This site posed a problem of mixed chemistry. Its loops were rich in arginine and histidine, while the strands beside them carried leucine, isoleucine and a tryptophan, so a binder had to handle charged groups and greasy surface at close quarters. The target was tRNA pseudouridine32 synthase/23S rRNA pseudouridine746 synthase from Alphaproteobacteria, possibly just one domain of it, and the binder was a 77-residue minibinder with three helices.

Target sequence: MSDAGPTFTPATLRARILHEDADVFIIDKPAGLAVHKAGRITDHLDLYLPFLAEGDGTPPRLAHRLDRDTAGCLVLGRSLWALKRLGDMFAAGHVEKTYWAVSEGIPEEAEGIIDFPLLKLLIPGAWNIVTHPTGQPAVTQYRVLGTGNGRAWLELRPRTGRTHQLRVHSAAIGCPLVGEPYYGPVRVPPGNLHLLARSVTFTMAFDREPVTALAPPPPHMRNALAACGWTDPSGT

Starting binder: MVDFTSFEAVEELKKDFRDELDKILEEYDGGSIPPEVFIEKNGKLLKEKYEELTKSISEDRANNIEDDLWDILEDYQ

A model of the two together, with the target as the first chain:
């Protein structure tokens, strides 16, 4: 047990709820928090999901994952039906996902499609993901929302969900993400990745209203976004 | 043969994967295996889980779950 206090209390986790209905929660996951216990990680989101349990005490469960260092919209199912429905929608590409990122370098085109297949490699001393014609299909649509200081504020819309897809694809067009520890030209410490799961949109059933959630930029991205033309609507 | 079309079966496979990775990490932290063997054992385990998936579900679906396994594996670096 860590001597540090918990990452969340019930109140502070509930303050991160972006959307709540009978079937789903959508929360604003902070950057740097893993979703499950893994390896030496003992502080992770799963520990806190019981704080979202209501009535009979059934906590919501993860419907998908975000990387530890990716902030933003994370969808939780409140029943086995909801979890199965969400899983099917994610697999079928029926969940609209929009990411914001800040890249080092500016793409030559203001918008485009990156469709390099991604190949997972296990080589001595490293796990690596590269672009290669024999890799798995991977498709990312992008649009430059603004630029500044040699950087770009990118809207990224993945059409597939390959591991590290947005990171590898951005690097592959010469525009690695700010804070990218591995795929850029220079190794940097992890924990500063400028990648945000900005929004999700989906419809749980034909007779239900669409669900949409929007996550604000995390603190570590705000200066770079502002330099690229983002205006903080909160004024704080 | 496990039917990996069910949500619960996939979650159990992910749990088993993490449990085995924890065991390999204990061997590594205890000095029983060097770094290159640690990497090889983790990769072999992932490949074995992928092969298990392809026996019961389509390659496209197995690839999606494999991406989840790679995400899990990153937490063991």
């Amino acid at each position: 047990m860590s001597d540090a206090g918990p990452t969340f209390t019930p109140a502070t986790l509930r303050a991160r709820i972006l959307h709540e209905d009978a079937d789903v929660f959508i929360i604003d996951k902070p950057a740097g928090l893993a979703v499950h216990k893994a390896g030496r990680i003992t502080d992770h989101l799963d520990l806190y999901l019981p704080f979202l349990a209501e009535g009979d005490g059934t906590p919501p469960r993860l419907a998908h994952r975000l990387d530890r260092d990716t902030a933003g919209c994370l969808v939780l199912g409140r029943s086995l039906w909801a979890l199965k429905r969400l899983g099917d929608m994610f697999a079928a590409g029926h969940v609209e996902k929009t990411y914001w990122a800040v890249s080092e370098g500016i793409p030559e085109e203001a918008e485009g499609i990156i469709d390099f297949p991604l190949l997972k490699l296990l080589i001595p001393g490293a796990w690596n993901i590269v672009t290669h014609p024999t890799g798995q299909p991977a498709v990312t649509q992008y649009r430059v929302l603004g630029t500044g200081n040699g950087r770009a504020w990118l809207e990224l819309r993945p059409r597939t969900g390959r591991t590290h897809q947005l990171r590898v694809h951005s690097a592959a067009i010469g525009c690695p993400l700010v804070g990218e520890p591995y795929y850029g030209p220079v190794r940097v410490p992890p924990g500063n990745l400028h990648l945000l799961a900005r929004s999700v949109t989906f419809t749980m059933a034909f007779d239900r209203e669409p669900v949409t959630a929007l996550a604000p930029p995390p603190p570590h991205m705000r200066n770079a976004l502002a330099a690229c033309g983002w205006t903080d609507p909160s004024g704080t | 043969m496990v039917d990996f079309t069910s949500f619960e079966a996939v979650e159990e496979l992910k749990k088993d994967f993490r449990d085995e990775l924890d065991k390999i990490l204990e061997e590594y932290d205890g000095g029983s295996i060097p770094p290159e063997v640690f990497i090889e054992k983790n990769g072999k385990l992932l490949k074995e889980k992928y092969e298990e998936l392809t026996k019961s579900i389509s390659e496209d679906r197995a690839n999606n779950i494999e991406d989840d396994l790679w995400d899990i594996l990153e937490d063991y670096q």

Every structure and outcome here was computed from a prediction of the complex and its interface, and none was measured. Each variant was built on the running best and compared with it, beginning with the starting binder.

Swapping R18Y and E74D together seemed to hurt predicted binding badly, leaving the complex with no reliable model. The binder's Arg18 had rested against the target's His36, and its Glu74 had made a hydrogen bond to His164 and a salt bridge to Arg167. Aspartate keeps the charge but is one carbon shorter, so it may have fallen short of those partners. The tyrosine could equally have been responsible.

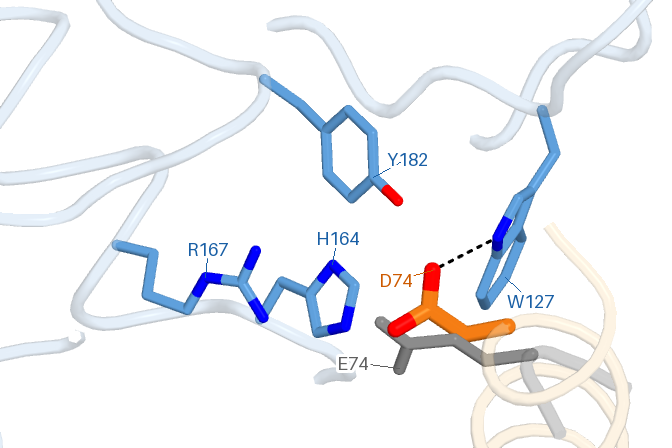
E74D near the target's Trp127, His164, Arg167 and Tyr182, with the old side chain in gray, the new one in orange and target residues in blue. Throughout, dashed lines are the polar contacts of just the one model drawn; some don't hold up in repeat predictions, and the text doesn't count them.

E40R with L73I: a worse binder, by prediction. Binder position 40 had no consistent contact either way, but Leu73 had lain against the target's Trp127 and isoleucine did not. Branching closer to the backbone may have cost it that reach. Elsewhere, the binder's Arg18 gained a hydrogen bond to the target's His36, while contacts with Gly39, Arg40 and Ile41 were lost.

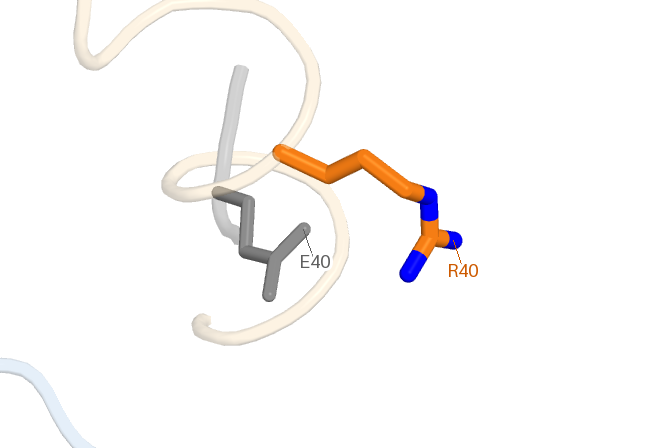
E40R, with the old binder laid onto the new pose and no target residue close enough to draw.

When the binder carried Y28F, its expected affinity held steady. Tyr28, in the first helix, had only grazed the target's Arg40, and phenylalanine made no lasting contact. The hydroxyl apparently contributed little, and the starting binder remained the running best.

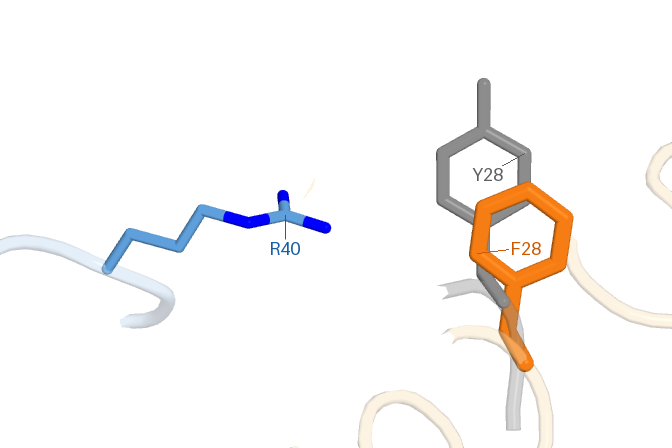
Y28F beside the target's Arg40.

The D67N variant lost a great deal of predicted affinity and could not be placed on the target with confidence. The binder's Asp67, in the third helix, had formed salt bridges to the target's Lys120 and Arg162, plus hydrogen bonds with Thr163. Asparagine is nearly the same size and can still hydrogen-bond, so this single swap pointed to the negative charge as the thing that mattered between those two cations.

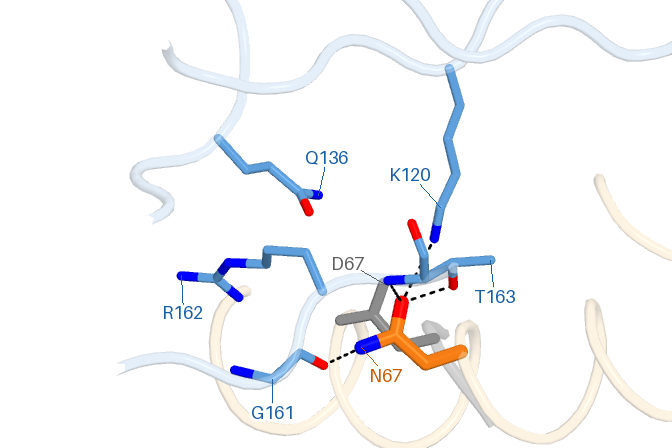
D67N among the target's Lys120, Gln136, Arg162 and Thr163.

With N42I, E66T and D68N, modelled binding came out weaker than for the running best. The binder's Ile42 found new hydrophobic contact with the target's Leu122 and Trp127. However, Thr66 lost the glutamate's salt bridge to Lys120 and hydrogen bond to Gln136, and Asn68 lost a faint contact with Arg65. The binder's Asp67 also gave up a hydrogen bond to the Thr163 backbone. The polar losses may have outweighed the gain, though no swap was isolated.

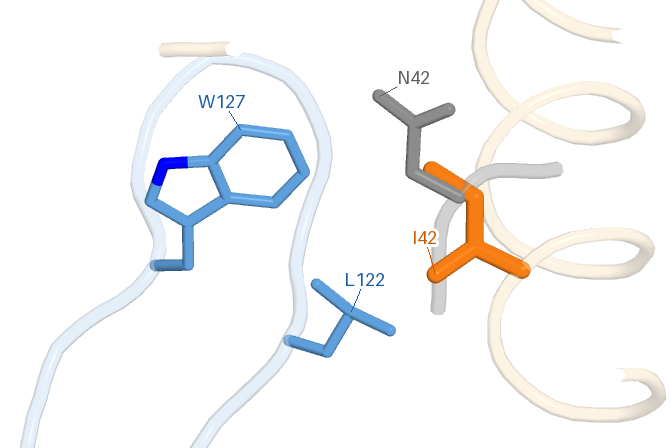
N42I beside the target's Leu122 and Trp127.

The E51K swap seemed to help predicted binding, and it was carried forward. Neither residue at this position in the binder's second helix made regular contact with the target, and the only change elsewhere was the loss of a salt bridge from the binder's Asp75 to the target's Arg65. The contacts did not explain the gain.

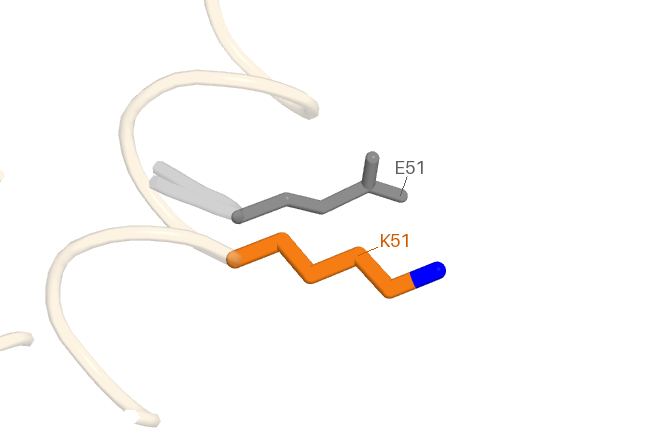
E51K, with no target residue close enough to draw.

F7L: a much worse binder in the prediction. The binder's Phe7 had sat against the target's Arg61 and Leu83, whereas leucine touched Lys84 instead. Neighboring Glu8 also lost its contact with the target's Leu80. A flat aromatic ring can lie along an arginine while covering a leucine, and the smaller, branched side chain presumably could not do both.

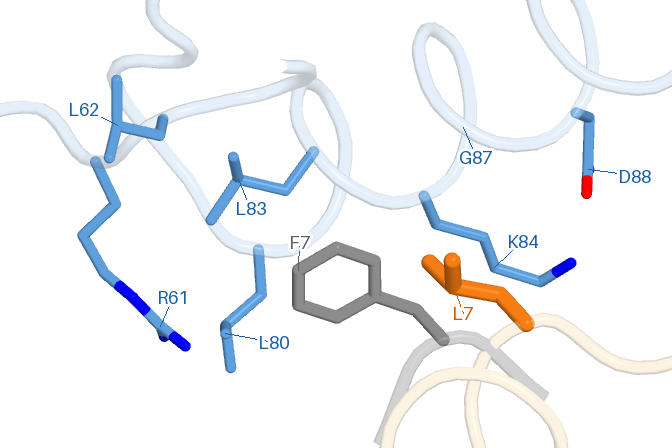
F7L near the target's Arg61, Leu80, Leu83 and Lys84.

Once the binder carried E11D and D67A, its computed affinity fell steeply, and no dependable binding pose remained. Glu11 had merely brushed the target's Arg61. Alanine at binder position 67, though, removed the whole carboxylate that had engaged Lys120, Arg162 and Thr163. Given the asparagine result, that was the likelier cause.

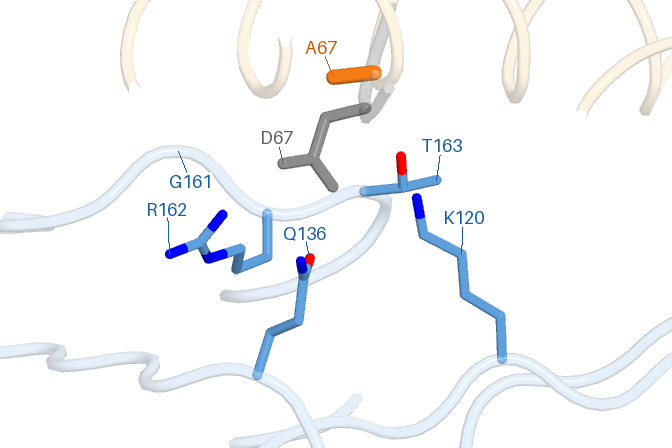
D67A among the target's Lys120, Arg162 and Thr163.

The variant with D67K and Q77V lost much of its predicted affinity, and its placement became uncertain. The binder's terminal Gln77 had touched the target's Trp127, so valine may have cost something there. The more obvious difficulty was lysine, which would put a long, positive side chain between the target's Lys120 and Arg162, inviting repulsion where aspartate had offered attraction.

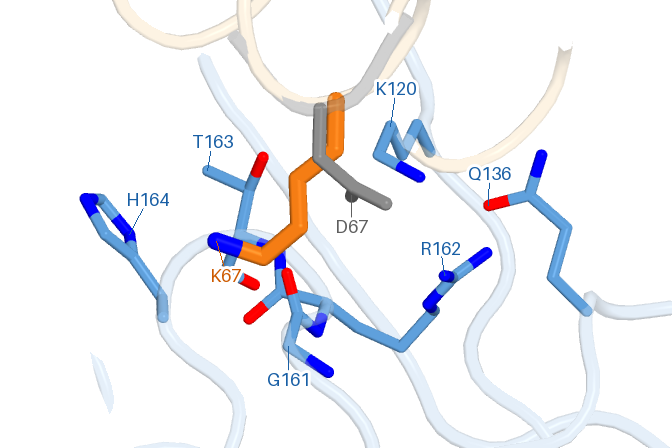
D67K near the target's Lys120, Arg162 and Thr163, with the variant laid onto the earlier design's pose.

With D68A, predicted binding came out far weaker than for the running best, with no trustworthy model of the complex. The binder's Asp68 had made only glancing contact with the target's Arg65, too little to explain such a drop. Its charge may have helped at longer range, which would also fit the decline of the earlier variant containing D68N.

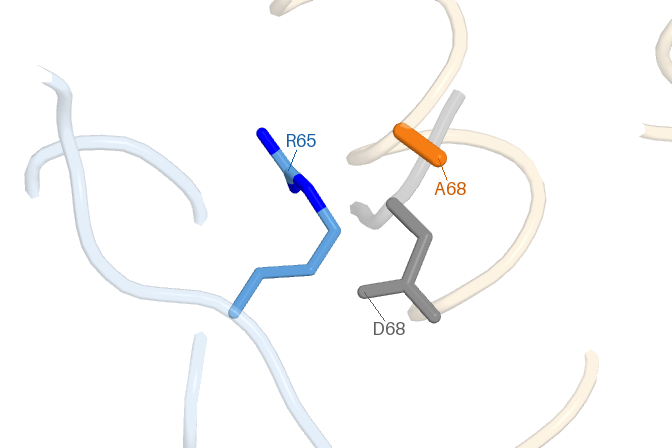
D68A beside the target's Arg65.

The D71S swap seemed to improve modelled binding, and it joined E51K in the running best. The binder's Asp71 had touched the target's Arg65 but also lay close to the target's own Asp67, a different residue from the binder's Asp67. Serine kept the arginine contact without that like-charge pairing, so relief of repulsion was the natural reading. The binder also gained contacts from Phe7 to the target's Leu80 and from Glu36 to Pro124.

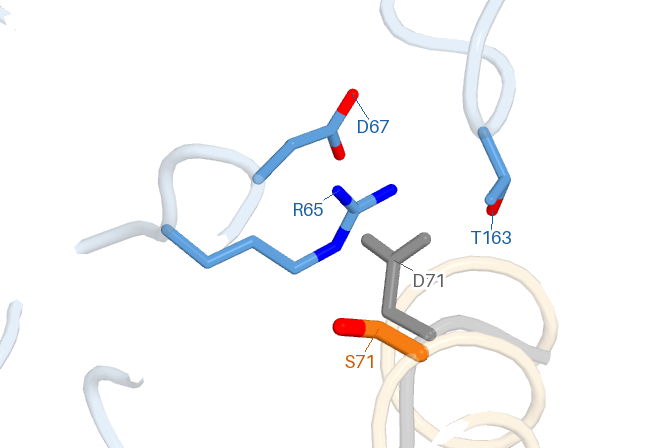
D71S near the target's Arg65, Asp67 and Thr163.

N64L, D75H and Y76E together: a far worse predicted binder, with no well-defined pose. All three swaps replaced interface residues in the third helix. The binder's Asn64 had hydrogen-bonded to the target's Arg162, which a leucine side chain cannot do. Asp75 had touched Ala38 and Ile41 and at this stage paired with Arg68, while Tyr76 had covered Ala38 and Gly39. Any of these losses could have mattered.

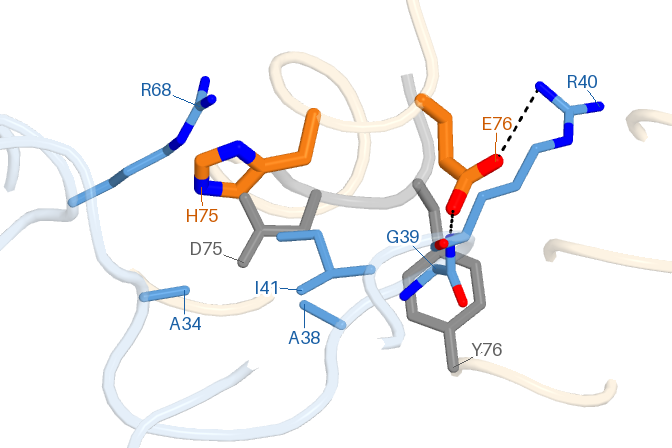
D75H and Y76E near the target's Ala38, Gly39, Ile41 and Arg68.

When the binder carried I39V and W70Y, its predicted affinity rose, and both swaps were kept. At binder position 39, isoleucine had touched the target's Leu122, Ile123 and Pro124, and valine traded Leu122 for Trp127. Tyr70 kept the tryptophan's contacts with Lys120, Leu122, Trp127 and Thr163, but exchanged Leu121 for Ile129. Two smaller side chains may have settled more comfortably around this hydrophobic patch, though neither could be credited alone.

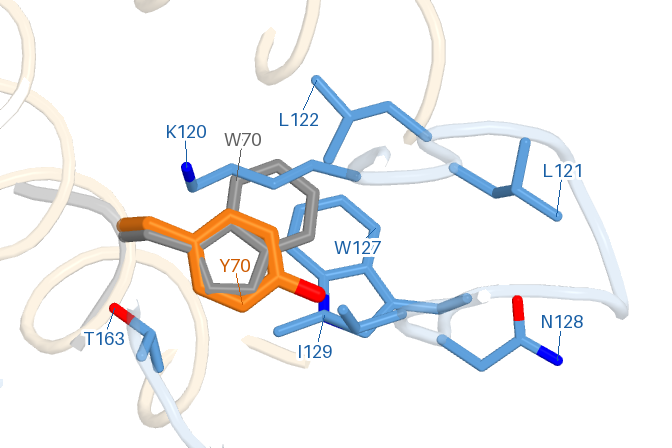
W70Y beside the target's Lys120, Leu121, Leu122, Trp127, Ile129 and Thr163.

The Y76L variant lost affinity heavily in the prediction, and no convincing complex emerged. The binder's Tyr76 had lain over the target's Ala38 and Gly39 and hydrogen-bonded to the Gly39 backbone. Such small residues leave the main chain exposed, which suits a flat ring with a polar tip. Leucine offers neither feature, and the glutamate tried earlier also lacked the ring.

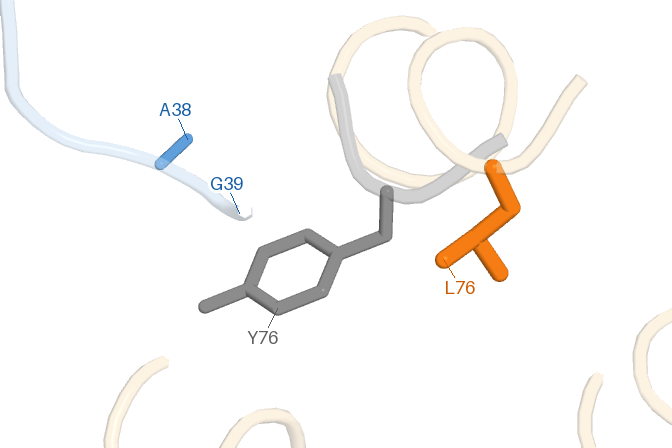
Y76L near the target's Ala38 and Gly39, with the variant laid onto the earlier design's pose.

With G31K, Y70W and Q77R, computed binding came out weaker than for the running best. The restored Trp70 touched the target's Leu121 but no longer Trp127. The binder's Arg77 kept the glutamine's contact with Trp127, added a hydrogen bond to its backbone and reached Tyr182. Lys31, replacing a loop glycine that had made no regular contact, skimmed the target's Arg40, while the binder's Leu25 and Asp29 both lost hold of that arginine. The new positive charge or the loss of glycine's flexibility may have disturbed this edge.

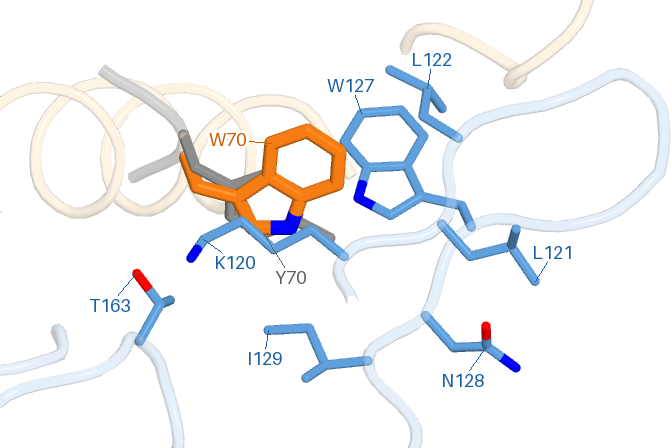
Y70W beside the target's Lys120, Leu121, Leu122, Trp127, Ile129 and Thr163.

The E11H swap seemed to do serious harm to predicted binding, and the binder shifted on the target. Glu11 had been just within reach of the target's Arg61, whereas histidine lightly touched His36. The binder's third helix gained contacts, but its first helix lost them, from Phe7 to Arg61, Glu8 to Leu80 and Arg18 to the Lys37 backbone. The glutamate may have helped position that helix despite its slight direct contact.

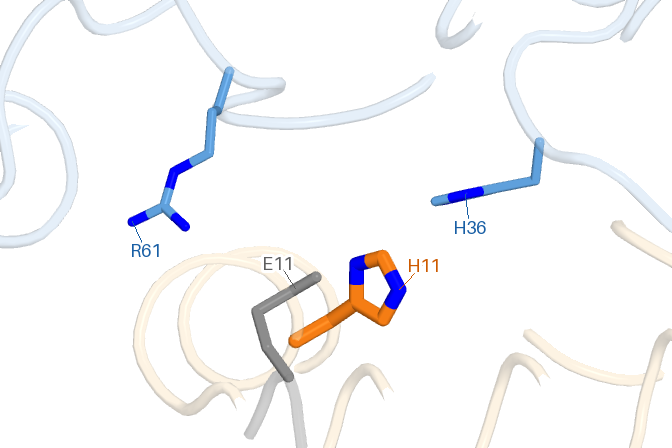
E11H near the target's His36 and Arg61.

K14Y: a much poorer binder by prediction, and one that could not be positioned reliably. Lys14, in the binder's first helix, had made no persistent contact with the target, so no lost interaction accounted for the result.

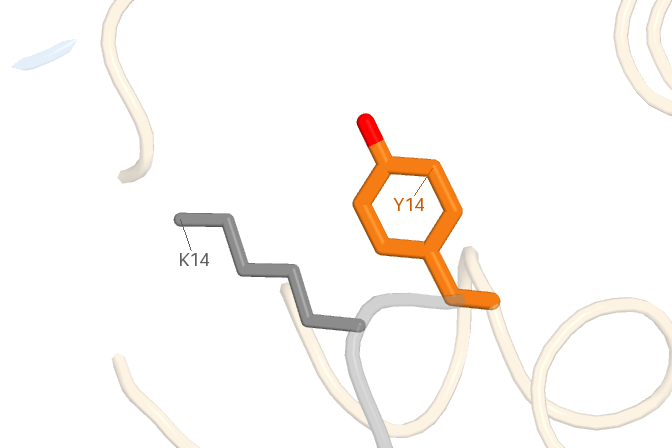
K14Y, with the variant laid onto the earlier design's pose and no target residue close enough to draw.

When the binder carried E66M, Y70W and Q77R, its expected affinity rose, and all three were kept. Met66 gave up the salt bridge to the target's Lys120 and the hydrogen bond to Gln136, retaining only a light touch on Lys120. Trp70 held the same partners as the tyrosine, including Trp127, and Arg77 again bonded to the Trp127 backbone and reached Tyr182. The binder's Asp22 gained a salt bridge to the target's Lys37 and a hydrogen bond to the Gly39 backbone, while its Arg18 lost hydrogen bonds to that loop.

Y70W and Q77R had also appeared in a weaker variant, so the difference lay in adding E66M, omitting G31K, or both. Methionine's own contacts did not explain a gain, but the result suggested that the salt bridge from position 66 was dispensable.

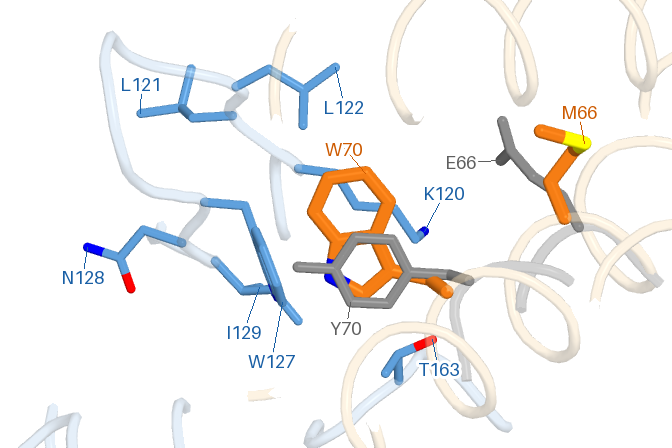
Y70W and E66M near the target's Lys120, Leu122, Trp127, Ile129 and Thr163.

That variant was the best overall, with a confidently modelled interface and far better predicted binding than the start. It carried I39V, E51K, E66M, D71S and Q77R, with position 70 back at its original tryptophan.

Final binder: MVDFTSFEAVEELKKDFRDELDKILEEYDGGSIPPEVFVEKNGKLLKEKYKELTKSISEDRANNIMDDLWSILEDYR

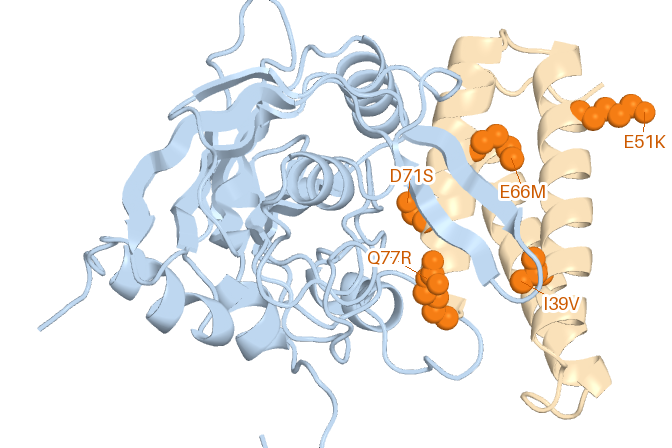
The final complex, with the target in pale blue, the binder in pale orange and side chains that differ from the start as orange spheres.

Above all, the predictions favored an aspartate at binder position 67, held between the target's Lys120 and Arg162 and hydrogen-bonded to Thr163. They favored aromatic rings at three places: Phe7 against the target's Arg61 and Leu83, Tyr76 over Ala38 and Gly39, and tryptophan or tyrosine at 70 against Leu122, Trp127 and Ile129. The best design also surrounded the target's Trp127 with Phe38, Val39, Leu73, Glu74 and Arg77, although none of those was tested alone.

Charge had to suit the immediate neighbors. At binder position 71, near the target's Asp67, the predictions favored neutral serine over aspartate, yet they preferred to keep Glu11 and Asp68 near the target's arginines. The swaps they disfavored most clearly were those removing the acid at 67 or putting leucine in place of the ring at 7 or 76. They also argued against treating lightly engaged positions as free to change, since E11H, K14Y and D68A each caused a large predicted loss.